# Redesigning a minibinder against a Longimonas methyltransferase domain protein

Our target is a methyltransferase type 11 domain-containing protein from Longimonas.

Target sequence: MSYRDYVLRTLASVPVDRYVLVLGCTDGRYTAPLLRLGFPVHACSADAEAVHATRSAIANLMEDPSEATECVQPCVPALDDYPDSVFDWVVAPHLNTYADTTPDIAFDAVQRVLKPGGWAVLGLDPSAVPVPDDEPRWPTTQEALIAWGQRHHLAEAASRTEESGPDASNGHLHQLFRRER

Starting binder: MSEEEKRKAFKKLVKNMIKAFKKDLVDKEEREEFVEELDEVINEELSEAVDVIIVALYSGRDPEHIIKILEQYL

Backbone model:
């Protein structure tokens, strides 16, 4: 199963009235399917081209252009424009590339914008970009990813889909979390 | 199978799924058969649609909601 299919399947049994943030919208590959499934979705990225591509990808799902613009917005790493505890779900399959950011900022932003008891599916792209020695590096193991989540009050959770395989994640490191506090 | 043949097979499969759900004839085994048929016709053009439909088939949503999702692809 593809990485997108795995990510989307984690929301398969979720009631469609749950508010979903797609953090790192790339080209609408998560935003459009979630909208078609009936979820209320907000999407964002620090990459203006990703915002534009995502707006274009969902335009035919909207009654007018202002809905696509409101649905997909530029963001900063800390997500300062969003209130605390507003989303039921965060879908961030590319958590390390939605902006030029650090793990501390990104995990804190995810935890802050989630409602208590809310869920996050967080994934990481492989990165070759050097990180200064005095800055935390993005996790490269499942245990480190889980530890980063726990540091930010995001508890390891088991996906309701048990299907996974080499092709499902395509080598992407990913974990389902729940906000505990 | 050519891209055009896959597109035609996909549309026919969507219509068959809608018909089956309207008759309330879809149990777990039938859903798994539909997923196998979707995997046979999937390509880059159809990948998003197939992903949405597969998620809908495993969602536990009532048949009326699944039919509404499927009808987006007619």

Every structure and outcome here is a prediction about the interface, and none has been checked by experiment.

## 1. Ser59 to Leu

We begin by changing the binder's Ser59 to Leu, and the calculation strongly disfavors it. This loop serine only grazes the target's Ala12 and Ser13, yet with leucine the binder cannot be placed reliably. Perhaps there is too little room for a larger side chain. The starting design remains the current lead.

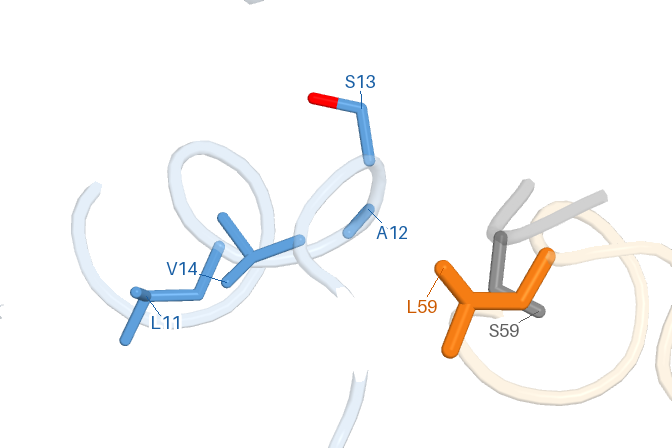
Ser59 to Leu, with the old side chain in gray, the new one in orange and target residues, including Ala12 and Ser13, in blue. In every panel, a dashed line is a polar contact in that particular model; a bond that most other predictions lack is treated as absent in the text.

## 2. Ser47 to Leu, Glu48 to Trp, Val55 to Phe

Next, in the binder's third helix, Ser47 goes to Leu, Glu48 to Trp and Val55 to Phe. This candidate comes out far behind in the prediction. In the current lead, Ser47 hydrogen-bonds to target Arg4, Glu48 lies against target Arg4 and Pro33, and Val55 nestles among target Leu8, Arg9, Ala12 and Leu37. The bulky replacements yield no convincing complex. Crowding is plausible, though we cannot single out a position.

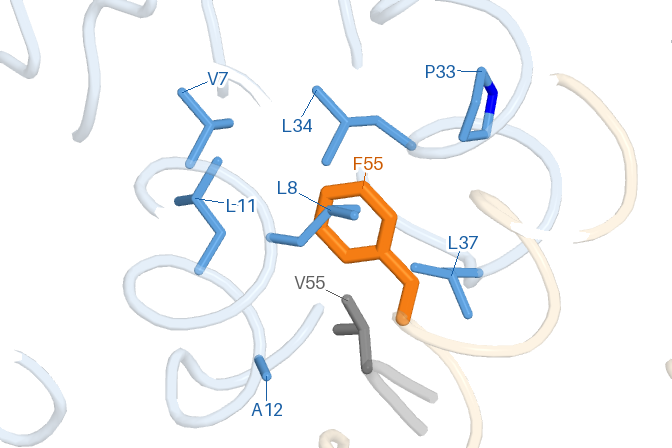
Val55 to Phe, with target Leu8, Ala12, Pro33 and Leu37.

## 3. Glu48 to Ala

What about Glu48 to Ala alone? It underperforms badly in silico, with no dependable binding mode. Alanine has neither the reach nor the charge of glutamate, which suggests that a long acidic side chain matters beside the target's Arg4 and Pro33.

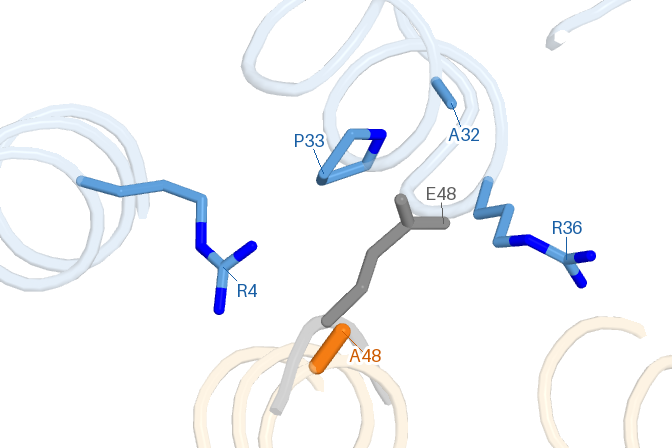
Glu48 to Ala, with target Arg4, Pro33 and Arg36.

## 4. Val52 to Ile, Arg61 to Asp, Gln72 to Glu

Now take Val52 to Ile, Arg61 to Asp and Gln72 to Glu. The result is expected to be a much weaker binder, and its placement is uncertain. In the current lead, Val52 rests on target Pro33 and Leu37, the loop residue Arg61 hydrogen-bonds to the backbone of that leucine, and Gln72, in the fourth helix, hydrogen-bonds to target Arg36 at both backbone and side chain. Carboxylates cannot donate hydrogen bonds, which may be part of the trouble.

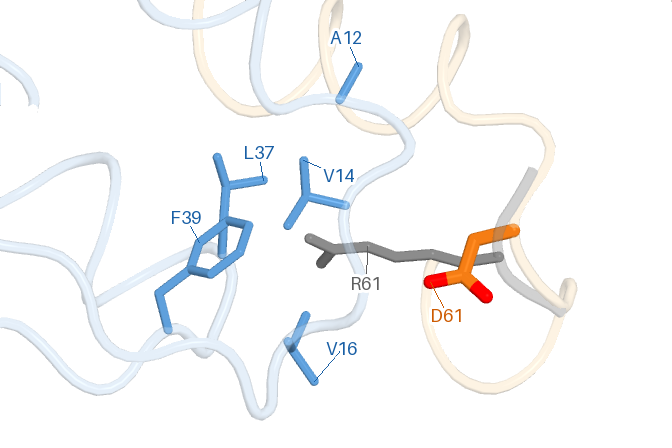
Arg61 to Asp, overlaid on the earlier design's pose, with target Val16, Leu37 and Phe39.

## 5. Ser47 to Ala, Arg61 to Asp, Gln72 to Glu

Arg61 to Asp and Gln72 to Glu return, this time with Ser47 to Ala. Again the candidate is heavily disfavored by the calculation, and no reliable complex emerges. Alanine removes a hydroxyl beside target Arg4. Suspicion falls on the acidic changes shared with the previous candidate, but neither is tested alone.

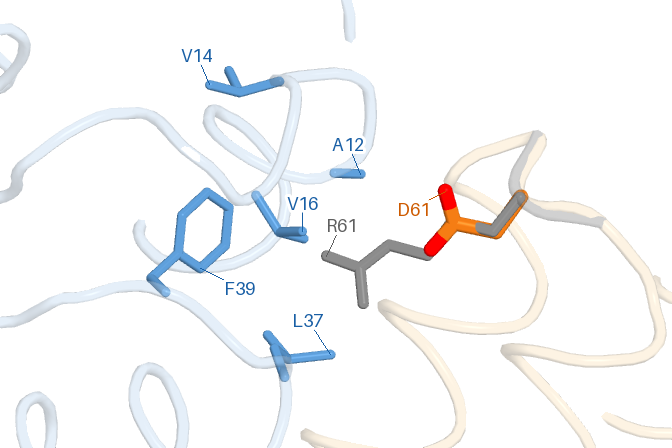
Arg61 to Asp, superimposed on the earlier design's pose, with target Ala12, Val14 and Leu37.

## 6. Asp51 to Glu, Ala56 to Ser, Tyr73 to Lys

Here we have Asp51 to Glu, Ala56 to Ser and Tyr73 to Lys, and the prediction puts them far behind. In the current lead, Asp51 forms a salt bridge with target Arg4, Ala56 brushes target Leu37, and Tyr73 leans on target Arg36. Lysine might repel Arg36, but without a trustworthy structure we cannot divide the blame.

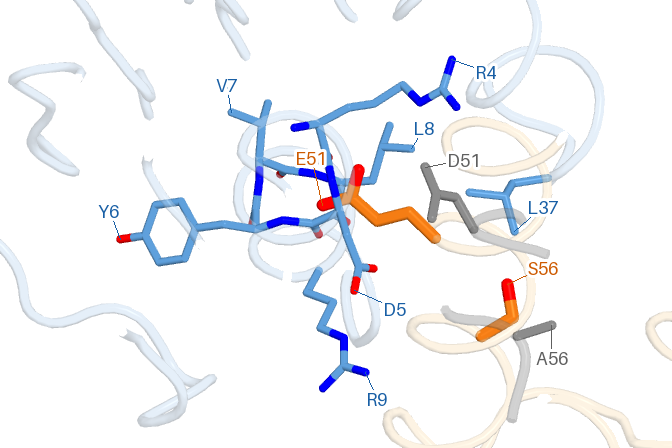
Asp51 to Glu and Ala56 to Ser, overlaid on the earlier design's pose, with target Arg4, Asp5 and Leu37.

## 7. Tyr58 to Glu

Consider Tyr58 to Glu, in the third helix. This one comes out ahead in the prediction. Tyrosine simply lies against target Arg9, whereas glutamate forms a salt bridge with it. That charge pairing probably explains the gain, even though binder Ser47 and Arg61 each lose a hydrogen bond and binder Val55 loses touch with Arg9. This candidate becomes the current lead.

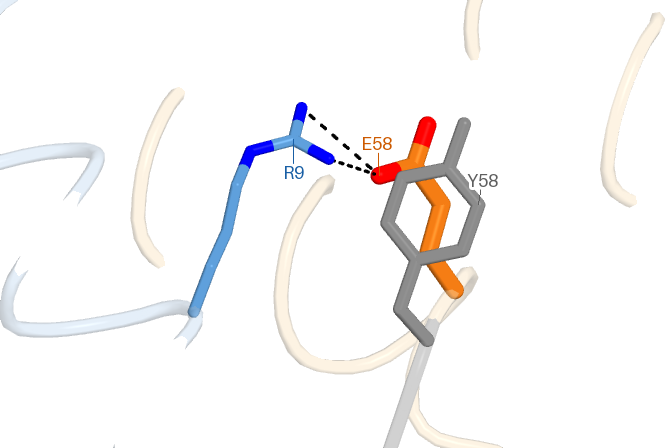
Tyr58 to Glu, with target Arg9.

## 8. Asp51 to Asn, Ser59 to Glu, Gln72 to Glu

On that background come Asp51 to Asn, Ser59 to Glu and Gln72 to Glu. Together they underperform severely in silico, leaving the binder's position unresolved. Neutral asparagine cannot keep the salt bridge to target Arg4. Position 59 gains bulk and charge against target Ala12, and position 72 loses its amide beside target Arg36. Any of these could contribute.

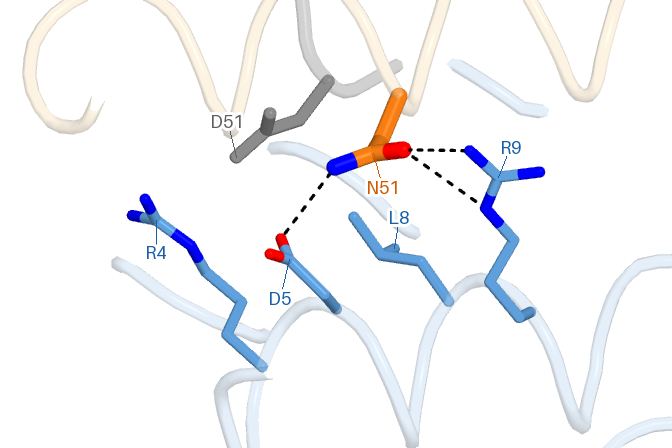
Asp51 to Asn, with target Arg4, Asp5, Leu8 and Arg9.

## 9. Asp51 to Glu, Val55 to Thr, His65 to Arg

Our next candidate combines Asp51 to Glu, Val55 to Thr and His65 to Arg. The calculation favors it, and all three changes enter the current lead. The longer Glu51 keeps the bridge to target Arg4, adds a hydrogen bond to target Ser2 and touches target Asp5. Thr55, shaped much like valine, retains the contacts with target Leu8, Ala12 and Leu37.

Arg65 only skims target Val16 and gives up histidine's hydrogen bond to the Leu37 backbone. Meanwhile, binder Arg61 switches its hydrogen bond from target Ala12 back to Leu37, and binder Ser47 regains its bond to Arg4. Glu51 is a tempting explanation, but this comparison does not isolate it.

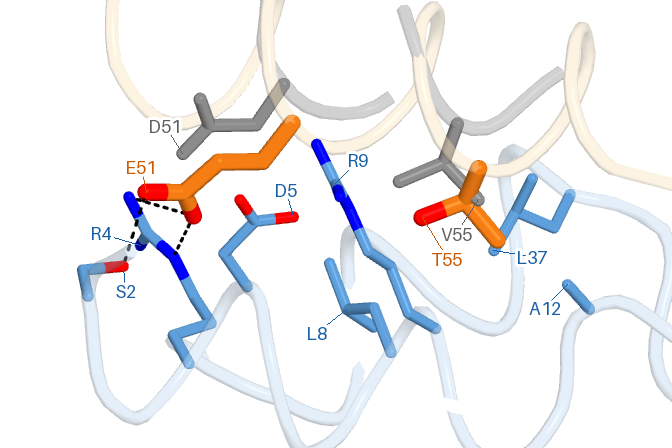
Val55 to Thr and Asp51 to Glu, with target Ser2, Arg4, Leu8 and Leu37.

## 10. Glu48 to Ala, Glu51 to His, Gln72 to Leu

With Glu48 to Ala, Glu51 to His and Gln72 to Leu, we get a candidate predicted to bind much more weakly. The salt bridges to target Arg4 disappear, and Leu72 touches target Pro33 and Arg36 without glutamine's hydrogen bonds. The binder shifts: its Ala48 now meets target Asp5, its His51 meets target Arg9, and its Val52 leaves target Pro33 and Leu37 for Leu8. The lost polar contacts seem to help hold the helices in register.

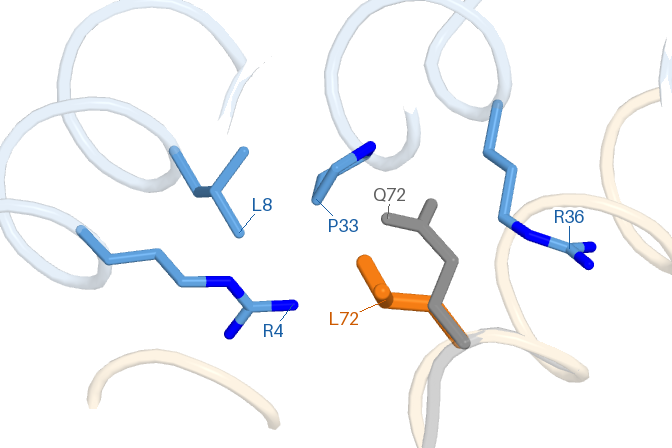
Gln72 to Leu, with the old binder overlaid on the new pose, near target Pro33 and Arg36.

## 11. Val52 to Glu, Ala56 to Phe, Arg65 to Val

Let's turn to Val52 to Glu, Ala56 to Phe and Arg65 to Val. These fall far behind in the prediction, with no credible docking. Position 52 faces the target's nonpolar Pro33 and Leu37, where burying a charge would likely be costly. Phe56 might also crowd that leucine, while Arg65 has only a faint contact with target Val16 to lose.

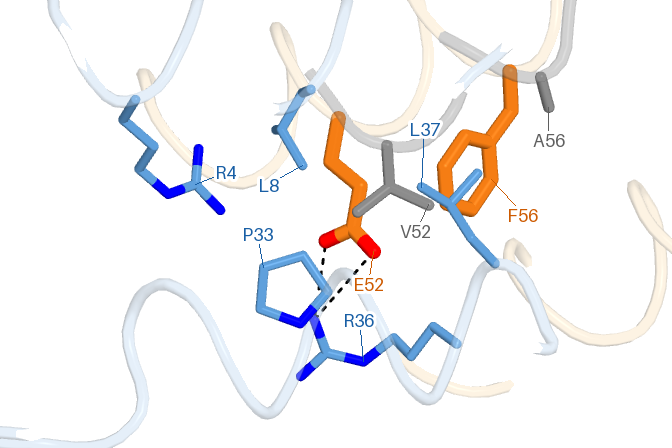
Val52 to Glu and Ala56 to Phe, with target Pro33 and Leu37.

## 12. Glu30 to Arg, Glu51 to Asp, Glu58 to Leu

This candidate carries Glu30 to Arg, Glu51 to Asp and Glu58 to Leu, and it underperforms in silico. Position 30, in the second helix, has no lasting contact with the target either way. Asp51 still bridges to target Arg4, but loses target Ser2 and puts its negative charge near target Asp5. Leu58 stays against target Arg9 without a salt bridge. From this comparison alone, either interface change could be responsible.

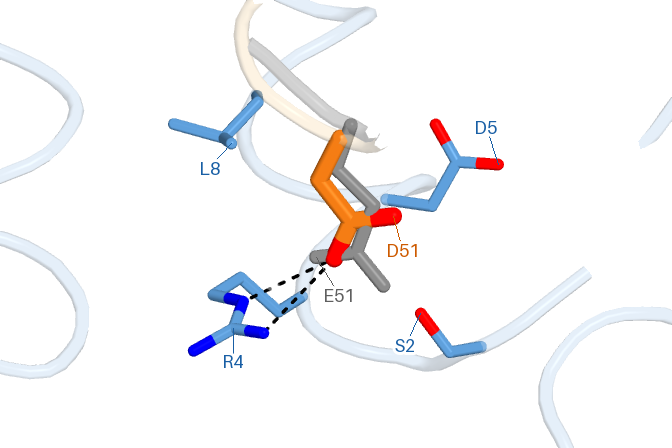
Glu51 to Asp, with target Ser2, Arg4 and Asp5.

## 13. Glu51 to Asp

And Glu51 to Asp by itself? It is strongly disfavored by the calculation. Notice that the contacts with target Ser2 and Arg4 both survive this time. What recurs is the close approach of like charges at target Asp5. A reasonable inference is that, in this design, glutamate's extra methylene lets it engage the arginine with less repulsion from the neighboring aspartate.

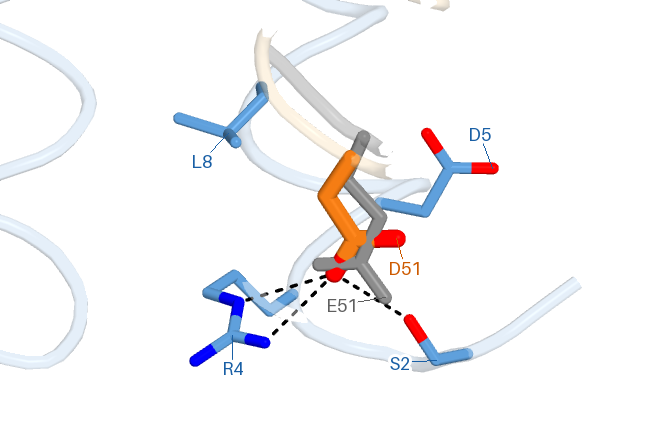
Glu51 to Asp, with target Ser2, Arg4, Asp5 and Leu8.

## 14. Ser47 to Glu, Glu58 to Leu, Arg65 to His

Now Ser47 goes to Glu, Glu58 to Leu and Arg65 to His. This candidate outperforms the current lead in silico and replaces it. Glu47 turns a hydrogen bond with target Arg4 into a salt bridge, joining binder Glu48 and Glu51 around that positive charge. His65 again rests on target Val16 and hydrogen-bonds to the backbone of target Leu37. Leu58 keeps contact with target Arg9, so the salt bridge there is dispensable in this combination. We cannot say which change contributes most.

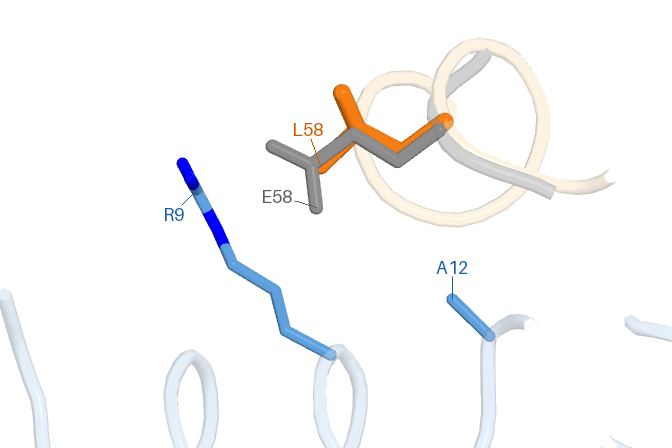
Glu58 to Leu, with target Arg9 and Ala12.

## 15. Glu51 to Leu, Ser59 to Arg, His65 to Gln

Apply Glu51 to Leu, Ser59 to Arg and His65 to Gln, and the expected result is a far weaker binder with no well-defined placement. Leucine cannot make the polar contacts with target Ser2 and Arg4. Arginine may be too large beside target Ala12, and glutamine may not reproduce histidine's fit at target Val16 and Leu37.

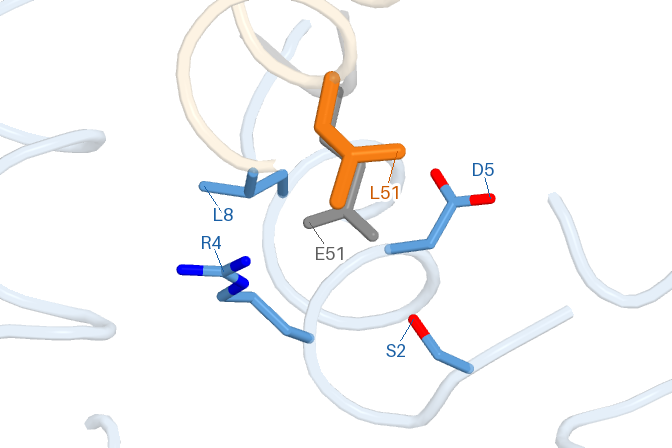
Glu51 to Leu, with target Ser2, Arg4 and Asp5.

## What this target wants from a binder

The best design overall is candidate 14, far ahead of the start in the prediction. It carries Ser47 to Glu, Asp51 to Glu, Val55 to Thr and Tyr58 to Leu.

Final binder: MSEEEKRKAFKKLVKNMIKAFKKDLVDKEEREEFVEELDEVINEELEEAVEVIITALLSGRDPEHIIKILEQYL

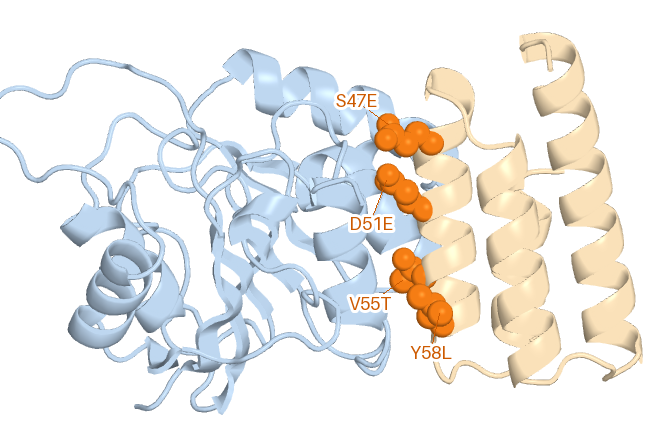
The final complex, with the target in pale blue, the binder in pale orange and side chains that differ from the start as orange spheres.

The predictions favor glutamates at binder positions 47, 48 and 51, gathered around target Arg4. The evidence is cleanest at 48 and 51, where single changes to alanine and aspartate, respectively, are very costly. They also favor compact side chains, Val52 and Thr55, on the target's nonpolar patch of Leu8, Ala12, Pro33 and Leu37. Facing target Arg9, glutamate at 58 is preferred to tyrosine, and leucine also serves in the best combination.

The favored design keeps Arg61 and His65 hydrogen-bonded to the backbone of target Leu37, and Gln72 and Tyr73 against target Arg36, although these positions are only tested in combinations. With that same caution, the predictions argue against acids at 52, 61 and 72, large aromatics at 48, 55 and 56, and losing the charge at 51. At 59, they favor keeping the small serine, since every candidate with something larger there falls far behind.